# Fitting a minibinder to an HxlR-type helix-turn-helix protein

The target was a bacterial HTH hxlR-type domain-containing protein, and the sequence used may be just one domain of it.

Target sequence: MAENKFSDEKTIARCVPMSRLQSVIGGKWKILILWYVAFYRVQRFGELMRRLDGITQSTLTKQLRELEQDGFLHREVYKEIPPKVEYSLTAFGESFIPVLQTMMEWSETWLCPEYQNPYQKNP

The site lay mainly along the helical stretch from A91 to W110 and the loop after it. It mixed nonpolar surfaces, such as I97, P98 and W110, with the acidic side chains of E94, E105, E108 and E114.

Starting binder: PKPPSAEKLKRNAKKYSEMSDELIEYFKERAKNTKSPKDKEIYLGIIETTKKLKKSSEEFYKEQIKLKE

This 69-residue minibinder met the site with an N-terminal loop and two helices, and served as the first lead. Each step made one or more swaps in the current lead, the best design so far. All structures and outcomes here reflect a prediction model's view of the interface, with nothing measured in a lab.

## Helix 1 and its neighbors

Step 1 was Y16S, which came out weaker than the current lead in predicted binding. The binder's Y16, in helix 1, had rested against the target's M104, E105 and E108 and hydrogen-bonded to E108. With serine, the model could not place the binder reliably. Presumably so short a side chain could not replace the ring's packing or reach.

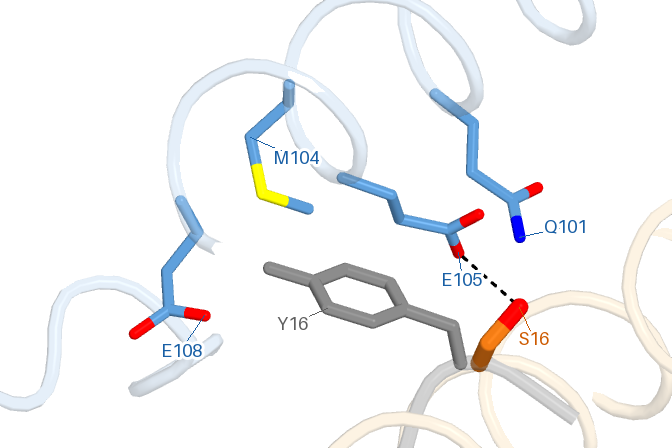
Y16S beside the target's Q101, M104, E105 and E108, with the old side chain in gray, the new one in orange and target residues in blue. In every panel, a dashed line is a polar contact in that particular model; a bond that most other predictions lack is treated as absent in the text.

Step 2, E7F+R30N+L53Y, gave what the model reckoned an equally good binder, and the lead stayed. In helix 1, position 7 remained peripheral, while N30 only grazed the target's E94, where arginine had made a salt bridge. In helix 2, tyrosine lay against the target's P98 as leucine had. The binder's S5 also gained a hydrogen bond to E114, so gains and losses may have cancelled.

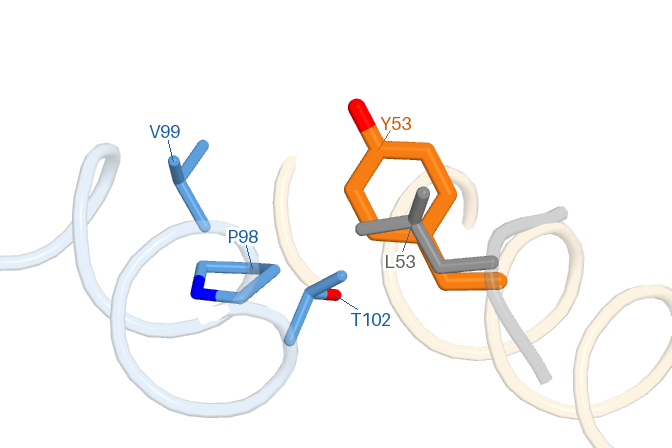
L53Y with the target's P98, V99 and T102.

In step 3, the R30H variant lost predicted affinity. The salt bridge to the target's E94 was at stake again, and this time no dependable pose emerged. Histidine is shorter than arginine and mostly uncharged, but that cannot be the whole explanation, since neutral asparagine had been tolerated alongside other swaps.

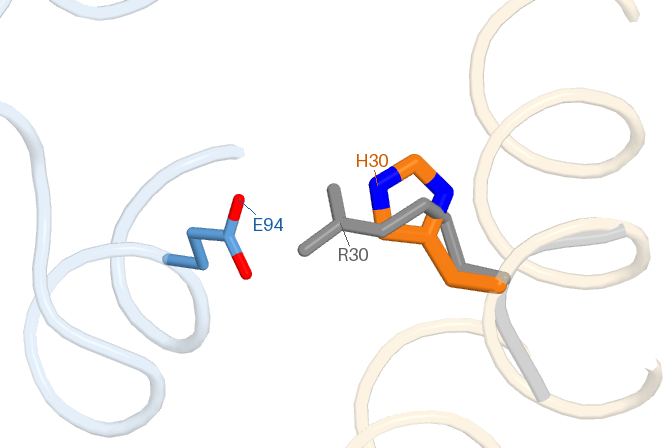
R30H near the target's E94, with the variant laid onto the earlier design's pose.

Step 4 added P4E+R11V+S20L, which was expected to weaken binding. The binder's loop residue P4 had sat against the target's T109 and W110, while in helix 1, R11 had paired with E114 and S20 had hydrogen-bonded to Q101. The swaps put a charge at a nonpolar contact and removed those polar groups. The variant's placement was uncertain, and no single swap could be blamed.

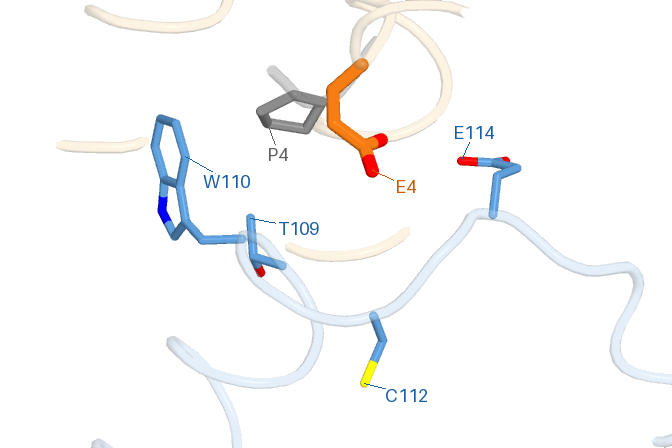
P4E by the target's T109, W110, C112 and E114, with the variant superposed on the earlier design's pose.

## Position 12 and the face of helix 2

Step 5, N12V, was predicted to be stronger than the current lead and replaced it. This helix 1 position traded a hydrogen bond to the target's T109 for packing against E108. Elsewhere on the binder, R11 gained a salt bridge to E108, S5 bonded to E114 and Y16 settled against Q101. A glutamate has a nonpolar stem beneath its charge, which valine plausibly suited.

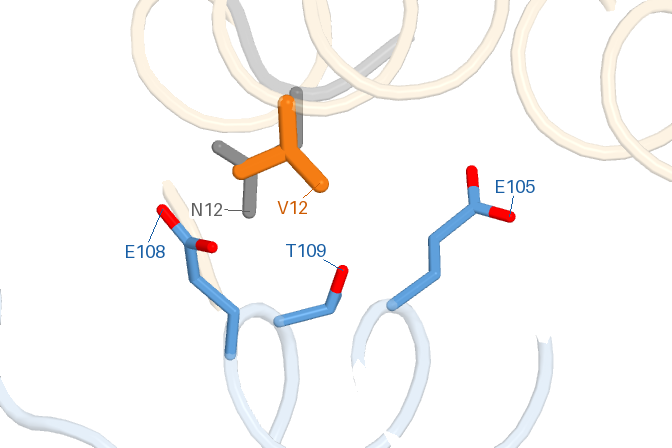
N12V among the target's E105, E108 and T109.

Step 6, V12S, made a far weaker binder by the model's reckoning. Valine's packing on the target's E108 gave way to a complex with no convincing arrangement. Polarity alone seemed an unlikely cause, as asparagine had supported a defined interface. Serine may simply have been too small.

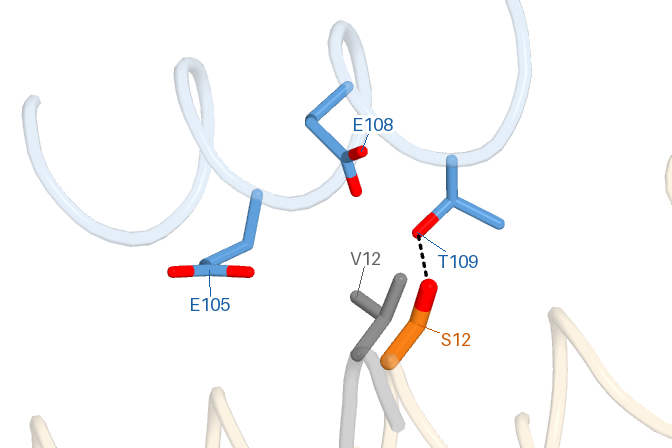
V12S among the target's E105, E108 and T109.

In step 7, the I46T variant gained a great deal of predicted affinity and became the lead. From helix 2, isoleucine had touched the target's E94, S95 and P98, whereas threonine kept only S95 and P98. The binder's Y26 now packed against E94 and hydrogen-bonded to it. R11 shifted from E108 back to E114, and S5 lost its bond. I suspect the smaller, more polar side chain left E94 freer to meet a better partner.

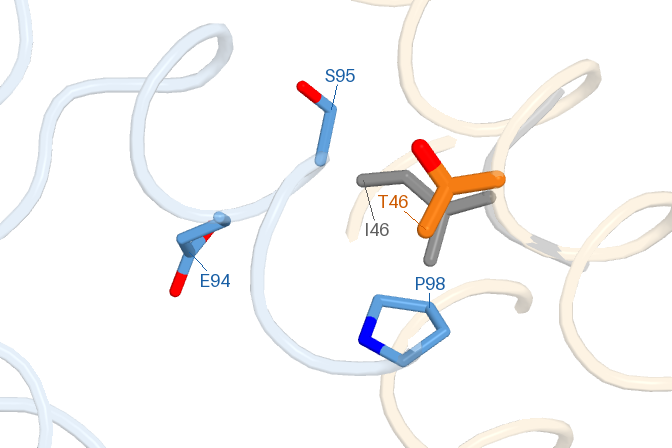
I46T facing the target's E94, S95 and P98.

## The surface around Q101 and E105

Step 8 put Y16S into this new lead, and binding was again expected to weaken. Tyrosine had covered the target's Q101, M104 and E105 and bonded to E108. Serine made a backbone hydrogen bond with Q101 and both bonded to and touched E105, but missed M104 and E108. The binder also lost R11's salt bridge to E114, S57's bond to E105 and Y61's packing on E105. The new local bonds apparently did not cover those losses.

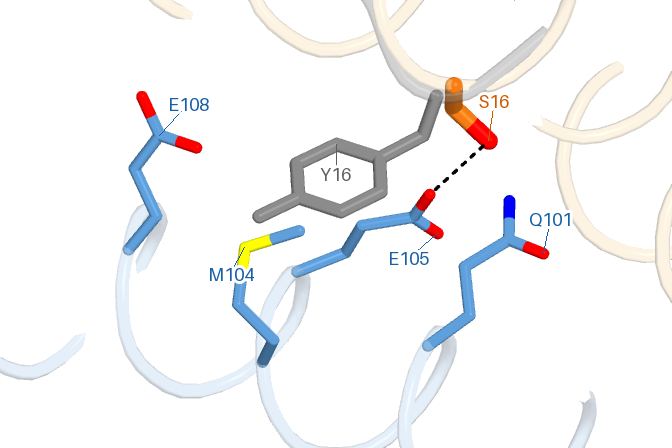
Y16S with the target's Q101, M104, E105 and E108.

Step 9, K2N+Y16S+K52A, was about equivalent to the current lead in the prediction and was not kept. S16 again bonded to the target's Q101 and E105. In the binder's loop, N2 brushed W110, where lysine had made no lasting contact, and position 52 in helix 2 stayed off the target. M19 gained packing on the target's F39, but R11 and K15 lost their salt bridges and V12 left E108. Removing the lysines seemed to offset the serine, though the contacts did not show how.

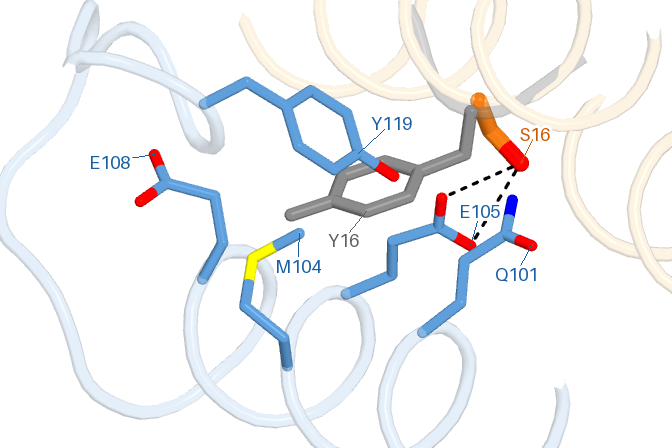
Y16S with the target's Q101, M104, E105, E108 and Y119.

The model judged step 10, Y16F, a weaker binder than the current lead. Phenylalanine lay on the target's Q101, T102 and E105, with a backbone bond to Q101, but left M104 and had no hydroxyl for E108. The binder's M19 picked up M104, S5 bonded to E114, and R11 switched from E114 to E108. This suggested that tyrosine's hydroxyl mattered as well as its ring.

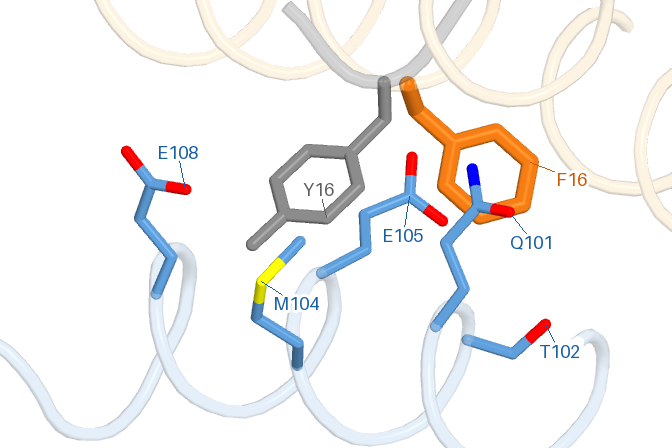
Y16F against the target's Q101, T102, M104, E105 and E108.

In step 11, the L9A+M19Y+D39F variant lost much of its predicted affinity. In helix 1, A9 gave up leucine's faint touch on the target's T109, and Y19 only skimmed Q101, where methionine had packed. In helix 2, phenylalanine met A91 as aspartate had. Despite new packing on P98 and T109, the binder lost Y26's packing on E94, Y43's bond to E94 and F27's contact with I97. The bulkier residues may have changed how the helices sat, but their effects could not be separated.

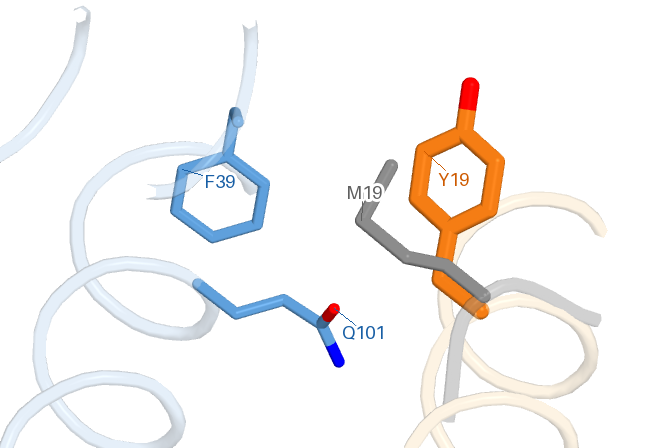
M19Y near the target's F39 and Q101.

## The N-terminal loop and the length of helix 1

Step 12 added P1F+K2N+K52A, which was expected to tighten binding, and all three swaps were carried forward. F1 packed against the target's W110, which proline had only grazed, while positions 2 and 52 had no steady contact before or after. The binder's Y16 gained packing on E108 and Y61 a bond to E105, though F27 slipped off E94. Aromatic packing on tryptophan was an appealing explanation, but P1F was never tried alone, and the lysine swaps may have contributed.

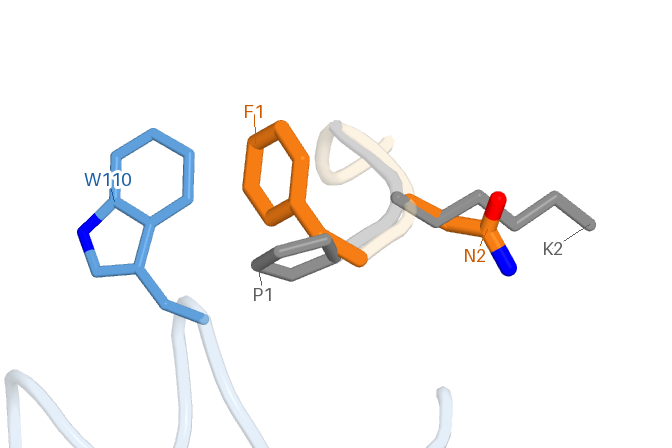
K2N and P1F near the target's W110.

Step 13, F27Y, was modelled as weaker than the current lead. Phenylalanine in helix 1 had packed on the target's I97. Tyrosine instead lay against E94, bonding to its side chain and backbone. The binder's L23 also left I97, Y26 stopped packing on E94 and Y43 lost its bond there. The added hydroxyl seemed to compete for a glutamate that already had partners, at the expense of nonpolar contact.

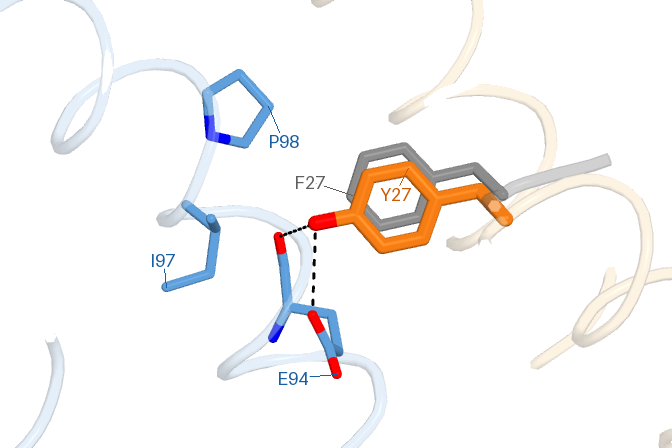
F27Y with the target's E94, I97 and P98.

By the model's reckoning, step 14, Y16H, also gave a weaker binder. Tyrosine now spanned the target's Q101, M104, E105 and E108, whereas histidine packed only on E105 and made a backbone bond with Q101. The bond to E108 disappeared, as did the binder's K15 packing there. Like serine and phenylalanine, histidine probably could not supply both a broad ring and a far-reaching hydrogen-bond donor.

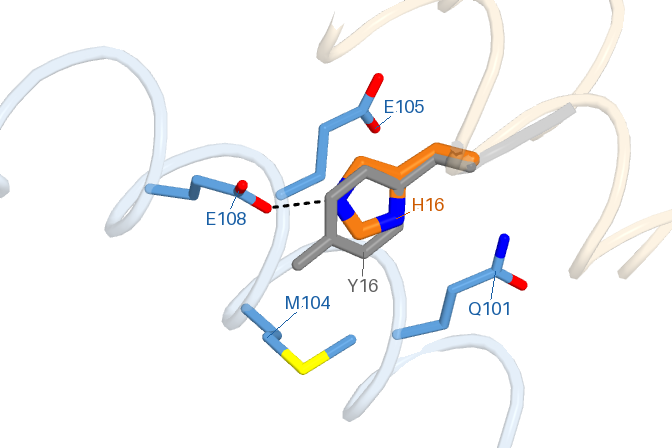
Y16H with the target's Q101, M104, E105 and E108.

In step 15, the S5P variant lost predicted affinity. The binder's loop serine had hydrogen-bonded to the target's E114, but proline, which has no donor, made no steady contact. Y16 gained a backbone bond with Q101, while Y61 lost its bond to E105. Earlier leads had managed without the S5 bond, so stiffening the loop may also have mattered.

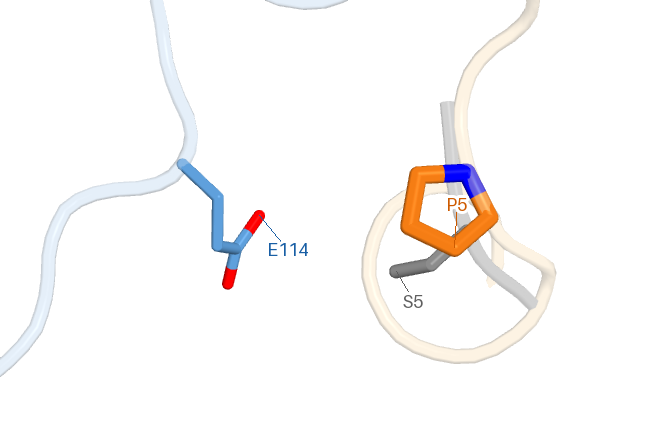
S5P next to the target's E114.

Step 16 restored asparagine with V12N, which was expected to leave binding about the same, and valine stayed. N12 only brushed the target's E108 and T109. The binder lost K15's packing on E108 and Y61's bond to T109, but N2, F27 and F60 gained packing on C112, E94 and T109, respectively. Valine's earlier advantage apparently depended on its surroundings.

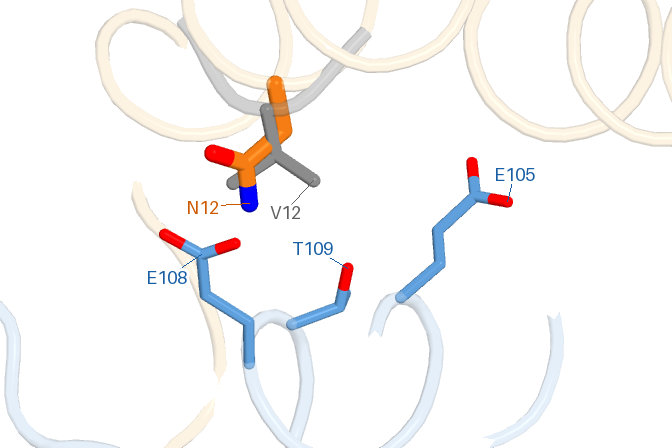
V12N among the target's E105, E108 and T109.

Step 17, V12A+S20I+Y26H, was far weaker than the current lead in predicted binding. All three positions lay in helix 1. A12 left the target's E108 and just grazed T109, I20 could not make serine's bond to Q101, and H26 kept the bond to E94 without tyrosine's packing. The binder's Y16 shifted from Q101 and M104 toward T102, L23 reached Q101, and K15 stopped packing on E108. The result echoed V12S, though any of these swaps could have contributed.

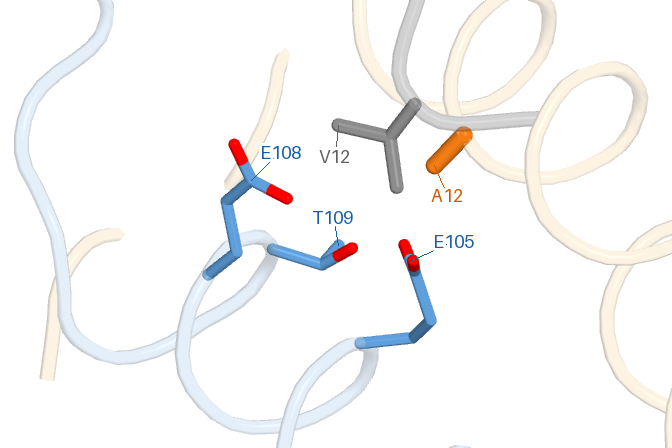
V12A among the target's E105, E108 and T109.

## The assembled interface

The best design came from step 12 and carried P1F+K2N+N12V+I46T+K52A. It was predicted to bind far better than the starting binder, with a confidently modelled interface.

Final binder: FNPPSAEKLKRVAKKYSEMSDELIEYFKERAKNTKSPKDKEIYLGTIETTKALKKSSEEFYKEQIKLKE

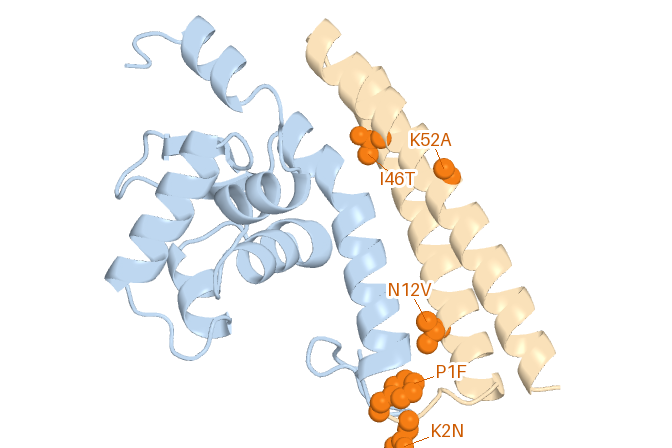
The whole final complex, with the target in pale blue, the binder in pale orange and the side chains that differ from the start as orange spheres.

## What this target wants

The predictions favored tyrosine at binder position 16, lying across the target's Q101, M104, E105 and E108 with its hydroxyl on E108. They also favored small, polar threonine over isoleucine at 46, the swap behind the largest single gain. Position 12 suited a medium-sized side chain, valine or, in the later design, asparagine.

Around the target's E94, the favored arrangement used the binder's Y26, R30 and Y43 as polar partners, leaving nonpolar L23 and F27 to cover I97. The other glutamates were met by donors and positive charges: S57 and Y61 at E105, K15 at E108, and S5 and R11 at E114. S20 bonded to Q101, and K8 to the backbone around T109. P4 and F1 covered W110, although F1 was supported only as part of a combination.

The predictions argued against serine at 12, proline at 5, histidine at 30, a hydroxyl on F27 and any of the tested replacements for Y16 on its own. Variants with bulky nonpolar residues at 20, or aromatics at 19 and 39, also fared poorly, though always alongside other swaps. Overall, the model favored broad packing with well-placed polar partners, and new hydrogen bonds tended not to pay when they displaced that packing.